The target was a PPPDE domain-containing protein from a Planctomycetales bacterium.

Target sequence: MSKVDIRRDPLGPIDYYVVICARESEPWGTGHTFVVWVQQDKQTGQIQSQGFGFYPEIEKVIIRLFTGDGAVRDESTKAASIKPSLLTHRLIVRVDRDQFENGLKVKDGWVGSGVDYHLLNRNCTHFGHAIMTAIQLNAPPPEFGERPATYLSRLMNLNLGRTDASNEQLPATFVNGRR

Starting minibinder sequence: MIHVIVKQLSKDSFDVYVKQADDPEPLAARRFDLPNLDDALENTKEVRDNEGVNIEVFFFDEDGNEVPQ

Computed backbone of the complex, before any changes:
Amino acid sequence: MSKVDIRRDPLGPIDYYVVICARESEPWGTGHTFVVWVQQDKQTGQIQSQGFGFYPEIEKVIIRLFTGDGAVRDESTKAASIKPSLLTHRLIVRVDRDQFENGLKVKDGWVGSGVDYHLLNRNCTHFGHAIMTAIQLNAPPPEFGERPATYLSRLMNLNLGRTDASNEQLPATFVNGRR
Amino acid sequence: MIHVIVKQLSKDSFDVYVKQADDPEPLAARRFDLPNLDDALENTKEVRDNEGVNIEVFFFDEDGNEVPQ
Repeated sequence: MSKVDIRRDPLGPIDYYVVICARESEPWGTGHTFVVWVQQDKQTGQIQSQGFGFYPEIEKVIIRLFTGDGAVRDESTKAASIKPSLLTHRLIVRVDRDQFENGLKVKDGWVGSGVDYHLLNRNCTHFGHAIMTAIQLNAPPPEFGERPATYLSRLMNLNLGRTDASNEQLPATFVNGRR
Repeated sequence: MIHVIVKQLSKDSFDVYVKQADDPEPLAARRFDLPNLDDALENTKEVRDNEGVNIEVFFFDEDGNEVPQ
């Protein structure tokens, strides 16, 4: 599990995290990139989390596998139920409040889009990348047709060595959306 | 280069895989219920027309024989 700290203002009563994940597909299906926003009260330890991912519309014709309407979906319940073994690619980014909110603003900008999903150049991983850019993580754009797991591995490797000095305070289980 | 591989499973059931040519893992894999082979071929023609030179489509019938596009 990779962890990084990019906070510019670490003060205040709430710890904020933005977590980018790739879940692996079962033998049948598709991998997926999604993002989880996590807050933890420093005094009580209480955790709140909410996850989002960008999905294509589901239709009965093959072209809709490639292009169509996209939608941001609340992943919080699904994230909590995903087997930990399928959630093998994740990067926990410790952020300040402003960075946290900037990520949410980008997510809001993707809500309610028209015909704007594309499997190869505007998919779930591009959604994740836009959020990583908004929080100012060192995050290259996805390559054409790059799988979620491959992108996450590149992103994690790029950010090695930027560890939080207080890593013992990062909740190990909130990546699954539990709590 | 993206490969689109369509495999007919039965009269009205088709698997579609989308992958990078040199990557064993797919970007996407879905099962479609389409009425017959002709409808599936029309569907793949639509994909080719829309996605252009970035993809190559391979279509296999129920017996595993490649169907010309």

All structures and effects on binding described here were computed, not measured.

## Design 1: N36D + V53I

Binder residues N36, in the helix, and V53, in a loop, had no stable contact with the target. All told, the N36D + V53I variant was predicted to bind more strongly. Neither new side chain made a stable contact either, so the contacts did not explain the gain. This design became the parent.

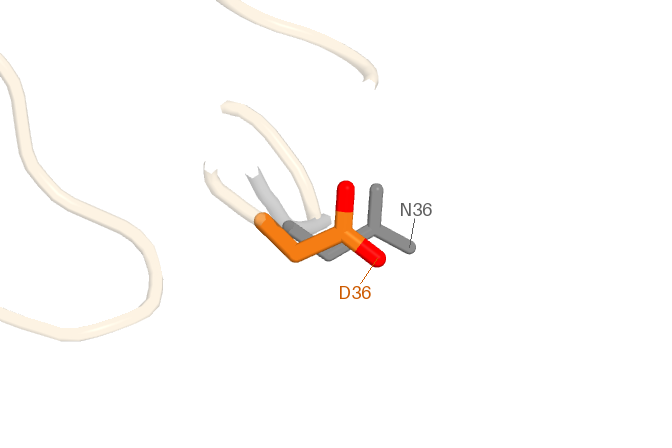
N36D, with no target residue near enough to draw; close-ups show old side chains in gray, new ones in orange and target residues in blue. Dashes in these pictures mark polar contacts in a single prediction; the text follows the consensus of the predictions, so the two can differ.

## Design 2: R31V + E46G

R31, on the binder's third strand, lay against target W28, and the helical E46 against target I63. R31V + E46G was expected to weaken binding greatly. V31 lost the tryptophan and G46 only grazed I63. Several other contacts rearranged, including a new salt bridge from binder E25 to target R147. Shorter side chains cover less surface, and glycine tends to destabilize helices, so either mutation could have contributed. The parent was kept.

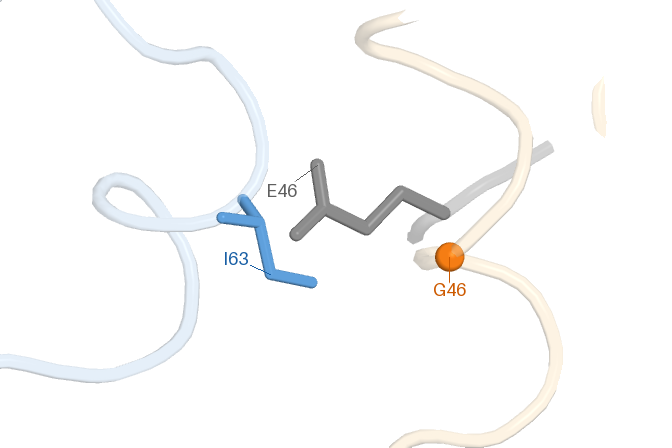
E46G beside target I63.

## Design 3: Q20D + A29F

Q20, on the binder's second strand, hydrogen-bonded to the backbone of target F144 and G145. A29, on the third, made a backbone-to-backbone hydrogen bond with target G29. With Q20D + A29F, the binder was predicted to bind about as strongly as before. The shorter D20 made no stable contact, while F29 kept the backbone bond and settled against target P27 and W28. The loss and gain may have cancelled, or both may have been small. Neither mutation was retained.

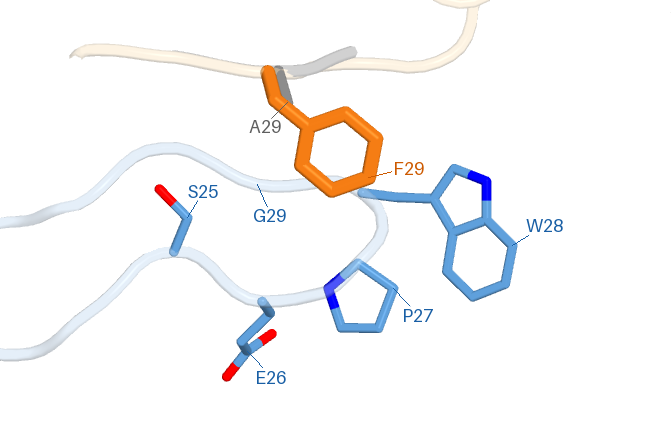
A29F with target residues S25 to G29, including P27 and W28.

## Design 4: E46Y

The binder's helical E46, which rested on target I63, was now changed alone. Binding-wise, the E46Y variant was predicted to be severely impaired. Y46 hardly reached I63. On the binder's strands, A29 lost its bond to target G29 and R31 left target W28, although Y17 gained contact with that tryptophan. Since both glycine and tyrosine made poor contact with I63, the flexible, medium-length glutamate probably fitted here in a way that neither could. The parent stayed.

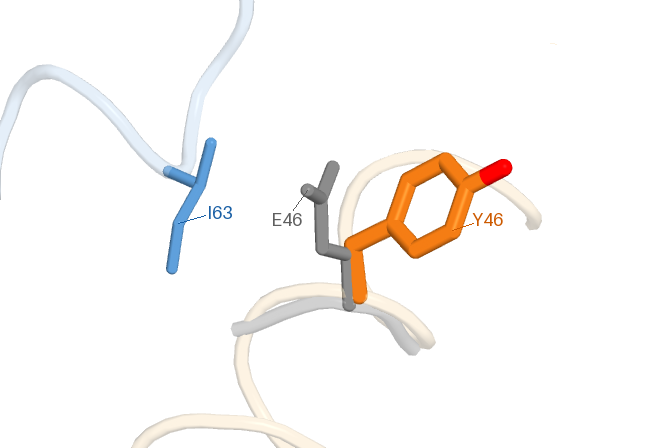
E46Y beside target I63.

## Design 5: F32L + T44D

F32, on the binder's third strand, covered target K60, V61, I62 and L65, while the helical T44 only brushed target I62. Overall, the F32L + T44D variant bound more weakly in the model. The binder shifted: L32 merely grazed target I63 and L65, D44 lay against L65 and F66, and binder V16 and L34 lost target I62. Shrinking the aromatic side chain and placing a charge beside hydrophobic residues were both plausible costs. The design was dropped.

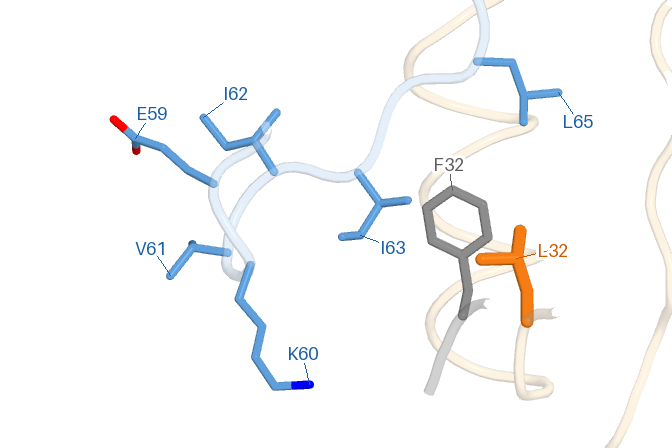
F32L with target E59 to I63 and L65.

## Design 6: A29H

Binder A29 met target G29 through a hydrogen bond between their backbones. A29H was expected to leave binding essentially as it was. H29 preserved that bond and added contact with target P27. Alanine, phenylalanine and histidine had all supported the bond, suggesting that this strand position contributed mainly through its main chain. The parent kept A29.

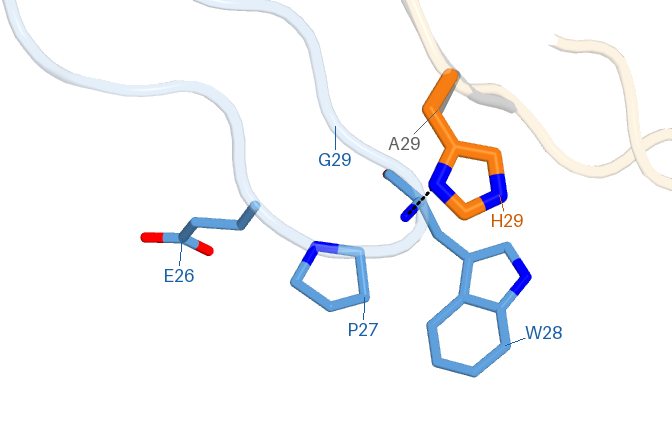
A29H with target E26, P27, W28 and G29.

## Design 7: Q20D + V47I

Binder Q20 bonded to the backbone of target F144 and G145, and the helical V47 sat against target I62, I63 and F66. Given Q20D + V47I, the binder was predicted to bind far less strongly. D20 again lost its contacts, whereas I47 touched the same residues as valine had. Because Q20D had been tolerated alongside A29F, suspicion fell on the extra bulk of isoleucine, but V47I was not tested alone and its contacts showed no defect. Both mutations were discarded.

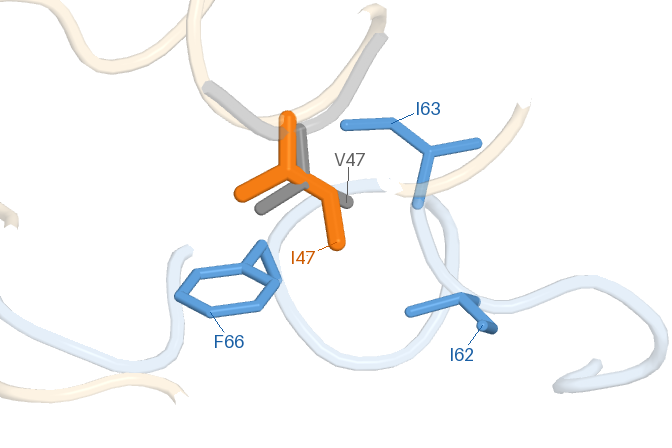
V47I with target I62, I63 and F66.

## Design 8: N43E

N43, in the binder's helix, touched target I62 and hydrogen-bonded to its backbone. In predicted binding, the N43E variant was improved. E43 engaged a later stretch of that target loop, lying against R64 and F66 and hydrogen-bonding to the backbone of L65, F66 and T67, as well as to the T67 side chain. Binder Q20 also gained packing against target G145.

Glutamate reaches farther than asparagine, and its carboxylate is a good acceptor for backbone NH groups, which likely explained the gain. A patch rich in hydrophobic side chains can still offer polar partners along its main chain. This design became the parent.

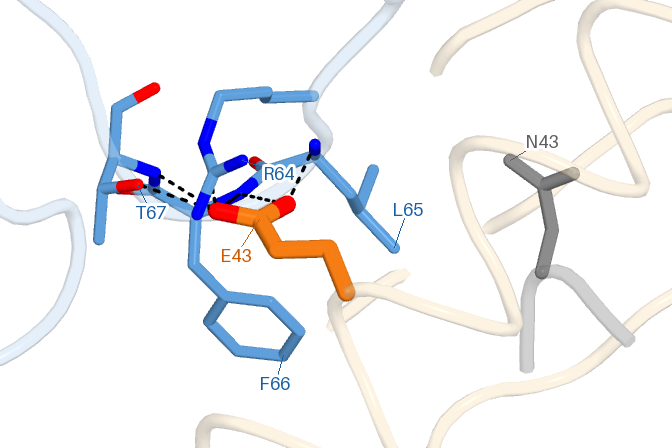
N43E with target R64, L65, F66 and T67, the old binder overlaid on the new pose.

## Design 9: E25G

E25, in the loop between the binder's second and third strands, lay against target R147. All told, the E25G variant was predicted to bind far more weakly. It had no reliable modelled pose, so new contacts could not be assigned. Glycine removed a negative side chain beside the arginine and may also have loosened the loop. The parent was unchanged.

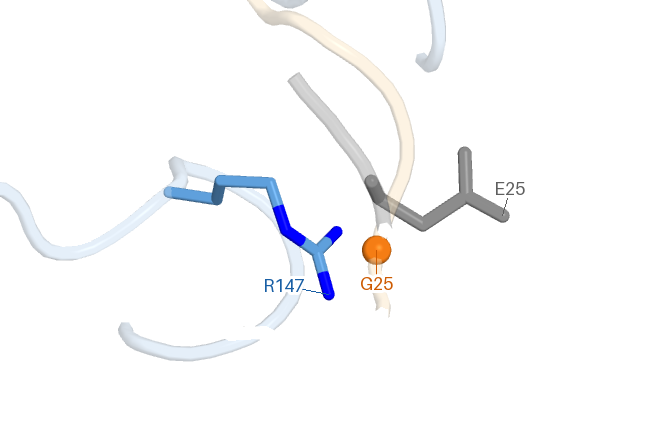
E25G near target R147, with the variant overlaid on the parent's pose.

## Design 10: Y17F + E25G

Y17, on the binder's second strand, rested on target W28, and binder E25 on target R147. Y17F + E25G was expected to weaken binding sharply. The binder could not be placed with confidence. E25G alone had done the same, so little could be learned about removing the tyrosine hydroxyl. The design was set aside.

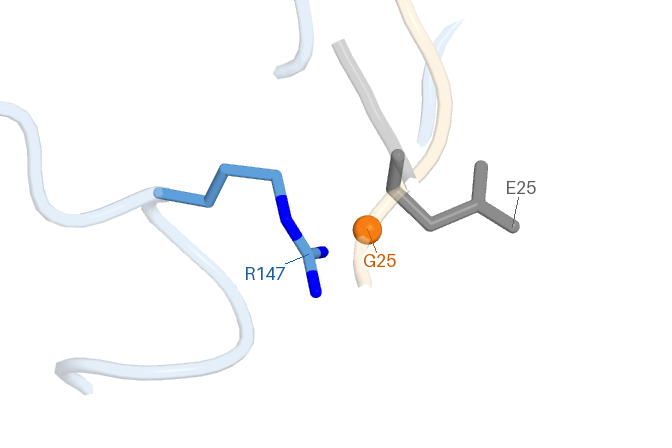
E25G from the Y17F + E25G variant, superposed on the parent's pose near target R147.

## Design 11: Q20R + E25G

In the parent, Q20 bonded to the backbone of target F144 and touched G145, while E25 met target R147. Carrying Q20R + E25G, the binder was predicted to bind much less strongly. Its position on the target was again uncertain. The loss of E25 was probably sufficient, leaving the effect of arginine unresolved. The parent stood.

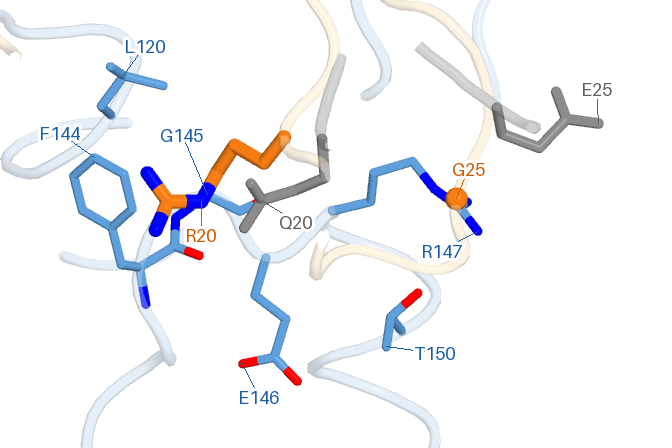
Q20R + E25G overlaid on the parent's pose, with target L120, F144 to R147 and T150.

## Design 12: E25G + P26V

These neighbors in the binder's loop both lay near target R147, E25 resting against it and P26 just skimming it. Binding-wise, the E25G + P26V variant was severely impaired in the prediction. No dependable pose emerged. Replacing proline could have made the loop more flexible still, but that effect could not be separated from E25G. Neither mutation was kept.

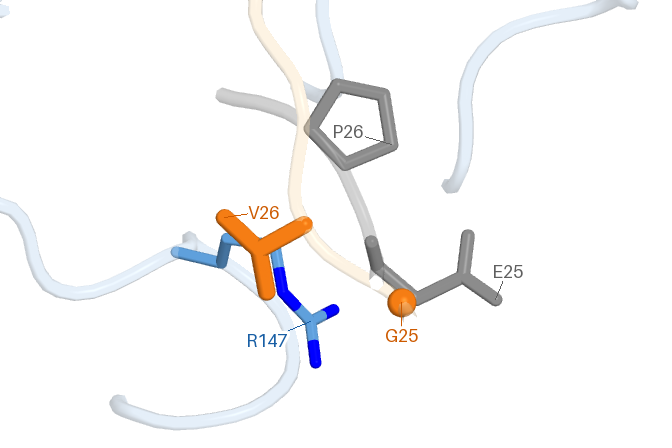
E25G + P26V near target R147, superposed on the parent's pose.

## Design 13: Y17H + F32L

Both positions held aromatic residues on the binder's strands, Y17 against target W28 and F32 now against target I63 and L65. Taken together, the mutations gave a variant predicted to bind far more weakly. H17 scarcely touched W28, and L32 instead met target K60, V61 and I62. As in design 5, leucine did not reproduce the phenylalanine's packing on L65. The smaller, more polar histidine may also have been costly, so the blame could not be divided. The parent remained.

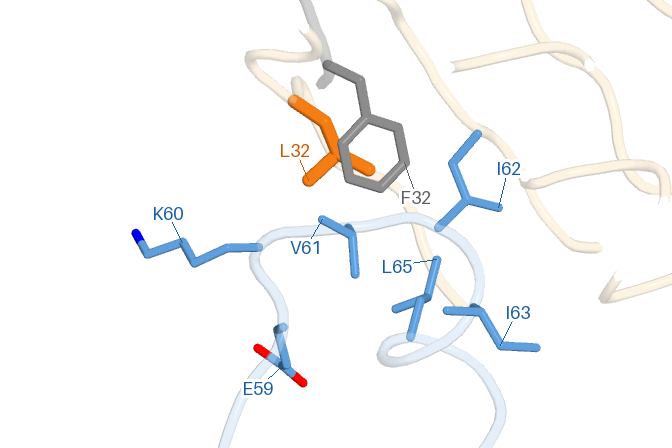
F32L with the target loop residues E59 to I63 and L65.

## Design 14: V16Y + A40M

V16, on the binder's second strand, contacted target L65, and the helical A40 lightly touched target I63 and L65. V16Y + A40M was expected to weaken binding. Y16 stayed on L65 and M40 reached target I63, R64 and L65, but binder V4 lost target F66 and binder F32 lost L65. The larger side chains may have crowded out existing packing, a reminder that added contacts need not mean a better fit. The design was not carried forward.

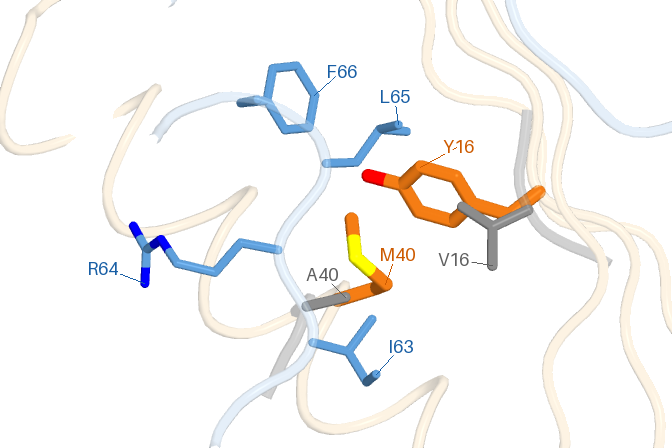
V16Y + A40M with target I63, R64, L65 and F66.

## Design 15: Q20M + E25G

Binder Q20 met the backbone of target F144 and lay against G145, and binder E25 lay against target R147. With Q20M + E25G, the binder was predicted to bind far less strongly. Like every variant carrying E25G, it lacked a trustworthy pose. Methionine could not have made glutamine's hydrogen bond, but any such cost was probably masked by the glycine. The parent was retained.

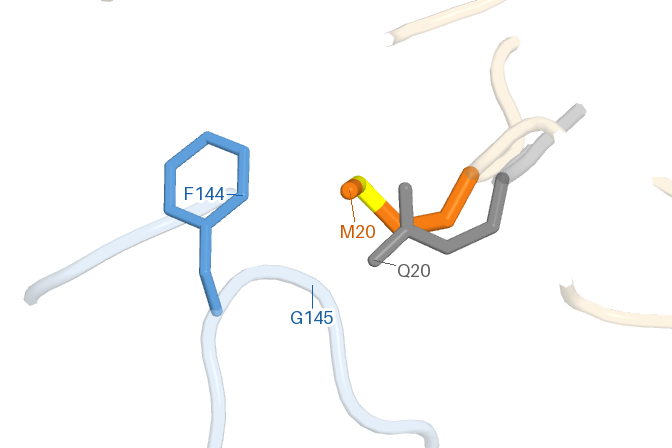
Q20M near target F144 and G145, with the variant overlaid on the parent's pose.

## Design 16: Q20R + A28E

Binder Q20 contacted target F144 and G145, while A28, on the binder's third strand, sat against target T30 and L119. In predicted binding, the Q20R + A28E variant was improved. R20 exchanged the F144 hydrogen bond for a salt bridge with target E143 and stayed against G145. E28 kept L119 but lost T30. The new charge pair was a plausible source of the gain, although neither mutation was tested alone. The contrast with design 11 supported E25G as the liability there. Both mutations were kept.

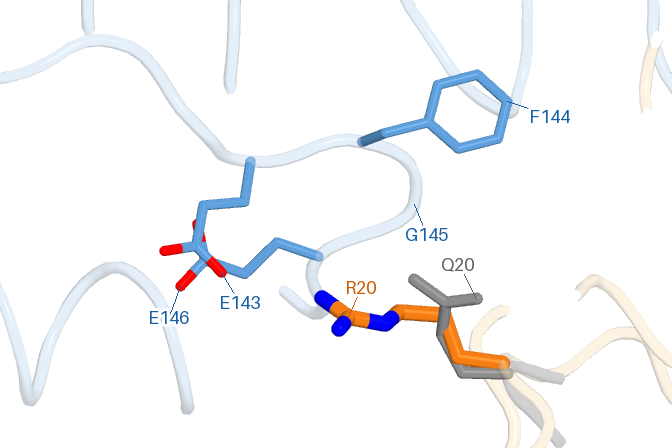
Q20R with target E143, F144, G145 and E146.

## What the predictions favored

Design 16 was the best overall. It carried Q20R + A28E + N36D + N43E + V53I and was predicted to bind far more strongly than the starting binder, with a confidently modelled interface.

Final sequence: MIHVIVKQLSKDSFDVYVKRADDPEPLEARRFDLPDLDDALEETKEVRDNEGINIEVFFFDEDGNEVPQ

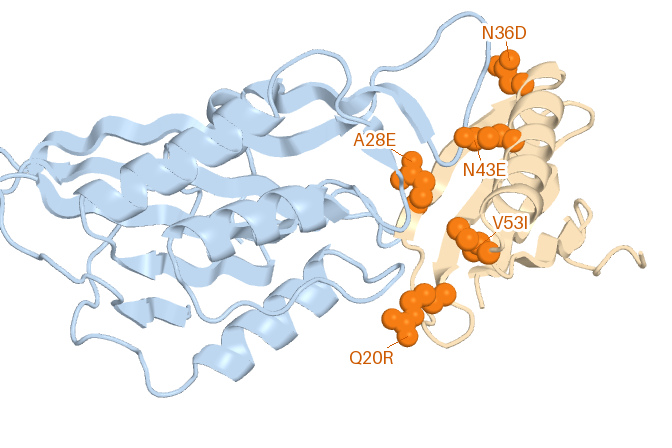
The final complex, with the target in pale blue, the binder in pale orange and side chains that differ from the start as orange spheres.

The predictions favored a close-fitting hydrophobic center. Binder V4, V16, V18, F32, V47 and I55 covered target I63, L65 and F66, while binder I2, L27 and I53 met target L119, L120 and F144. Small to medium aliphatic side chains suited most of these positions, with an aromatic ring at 32.

Around that center, they favored polar side chains with specific partners. Glutamate at binder position 43 bonded to the target backbone from L65 to T67, the clearest gain from a single mutation. Arginine at 20 paired with target E143, the acidic D23 and E25 met target R147, and E51 hydrogen-bonded to target H118. Position 29 tolerated varied side chains.

The predictions argued most clearly against glycine at binder position 25 and tyrosine at 46. With less certainty, because these mutations came in pairs, they also disfavored glycine at 46, smaller side chains at 31 and 32, histidine at 17, aspartate at 44, and extra bulk at 16, 40 or 47.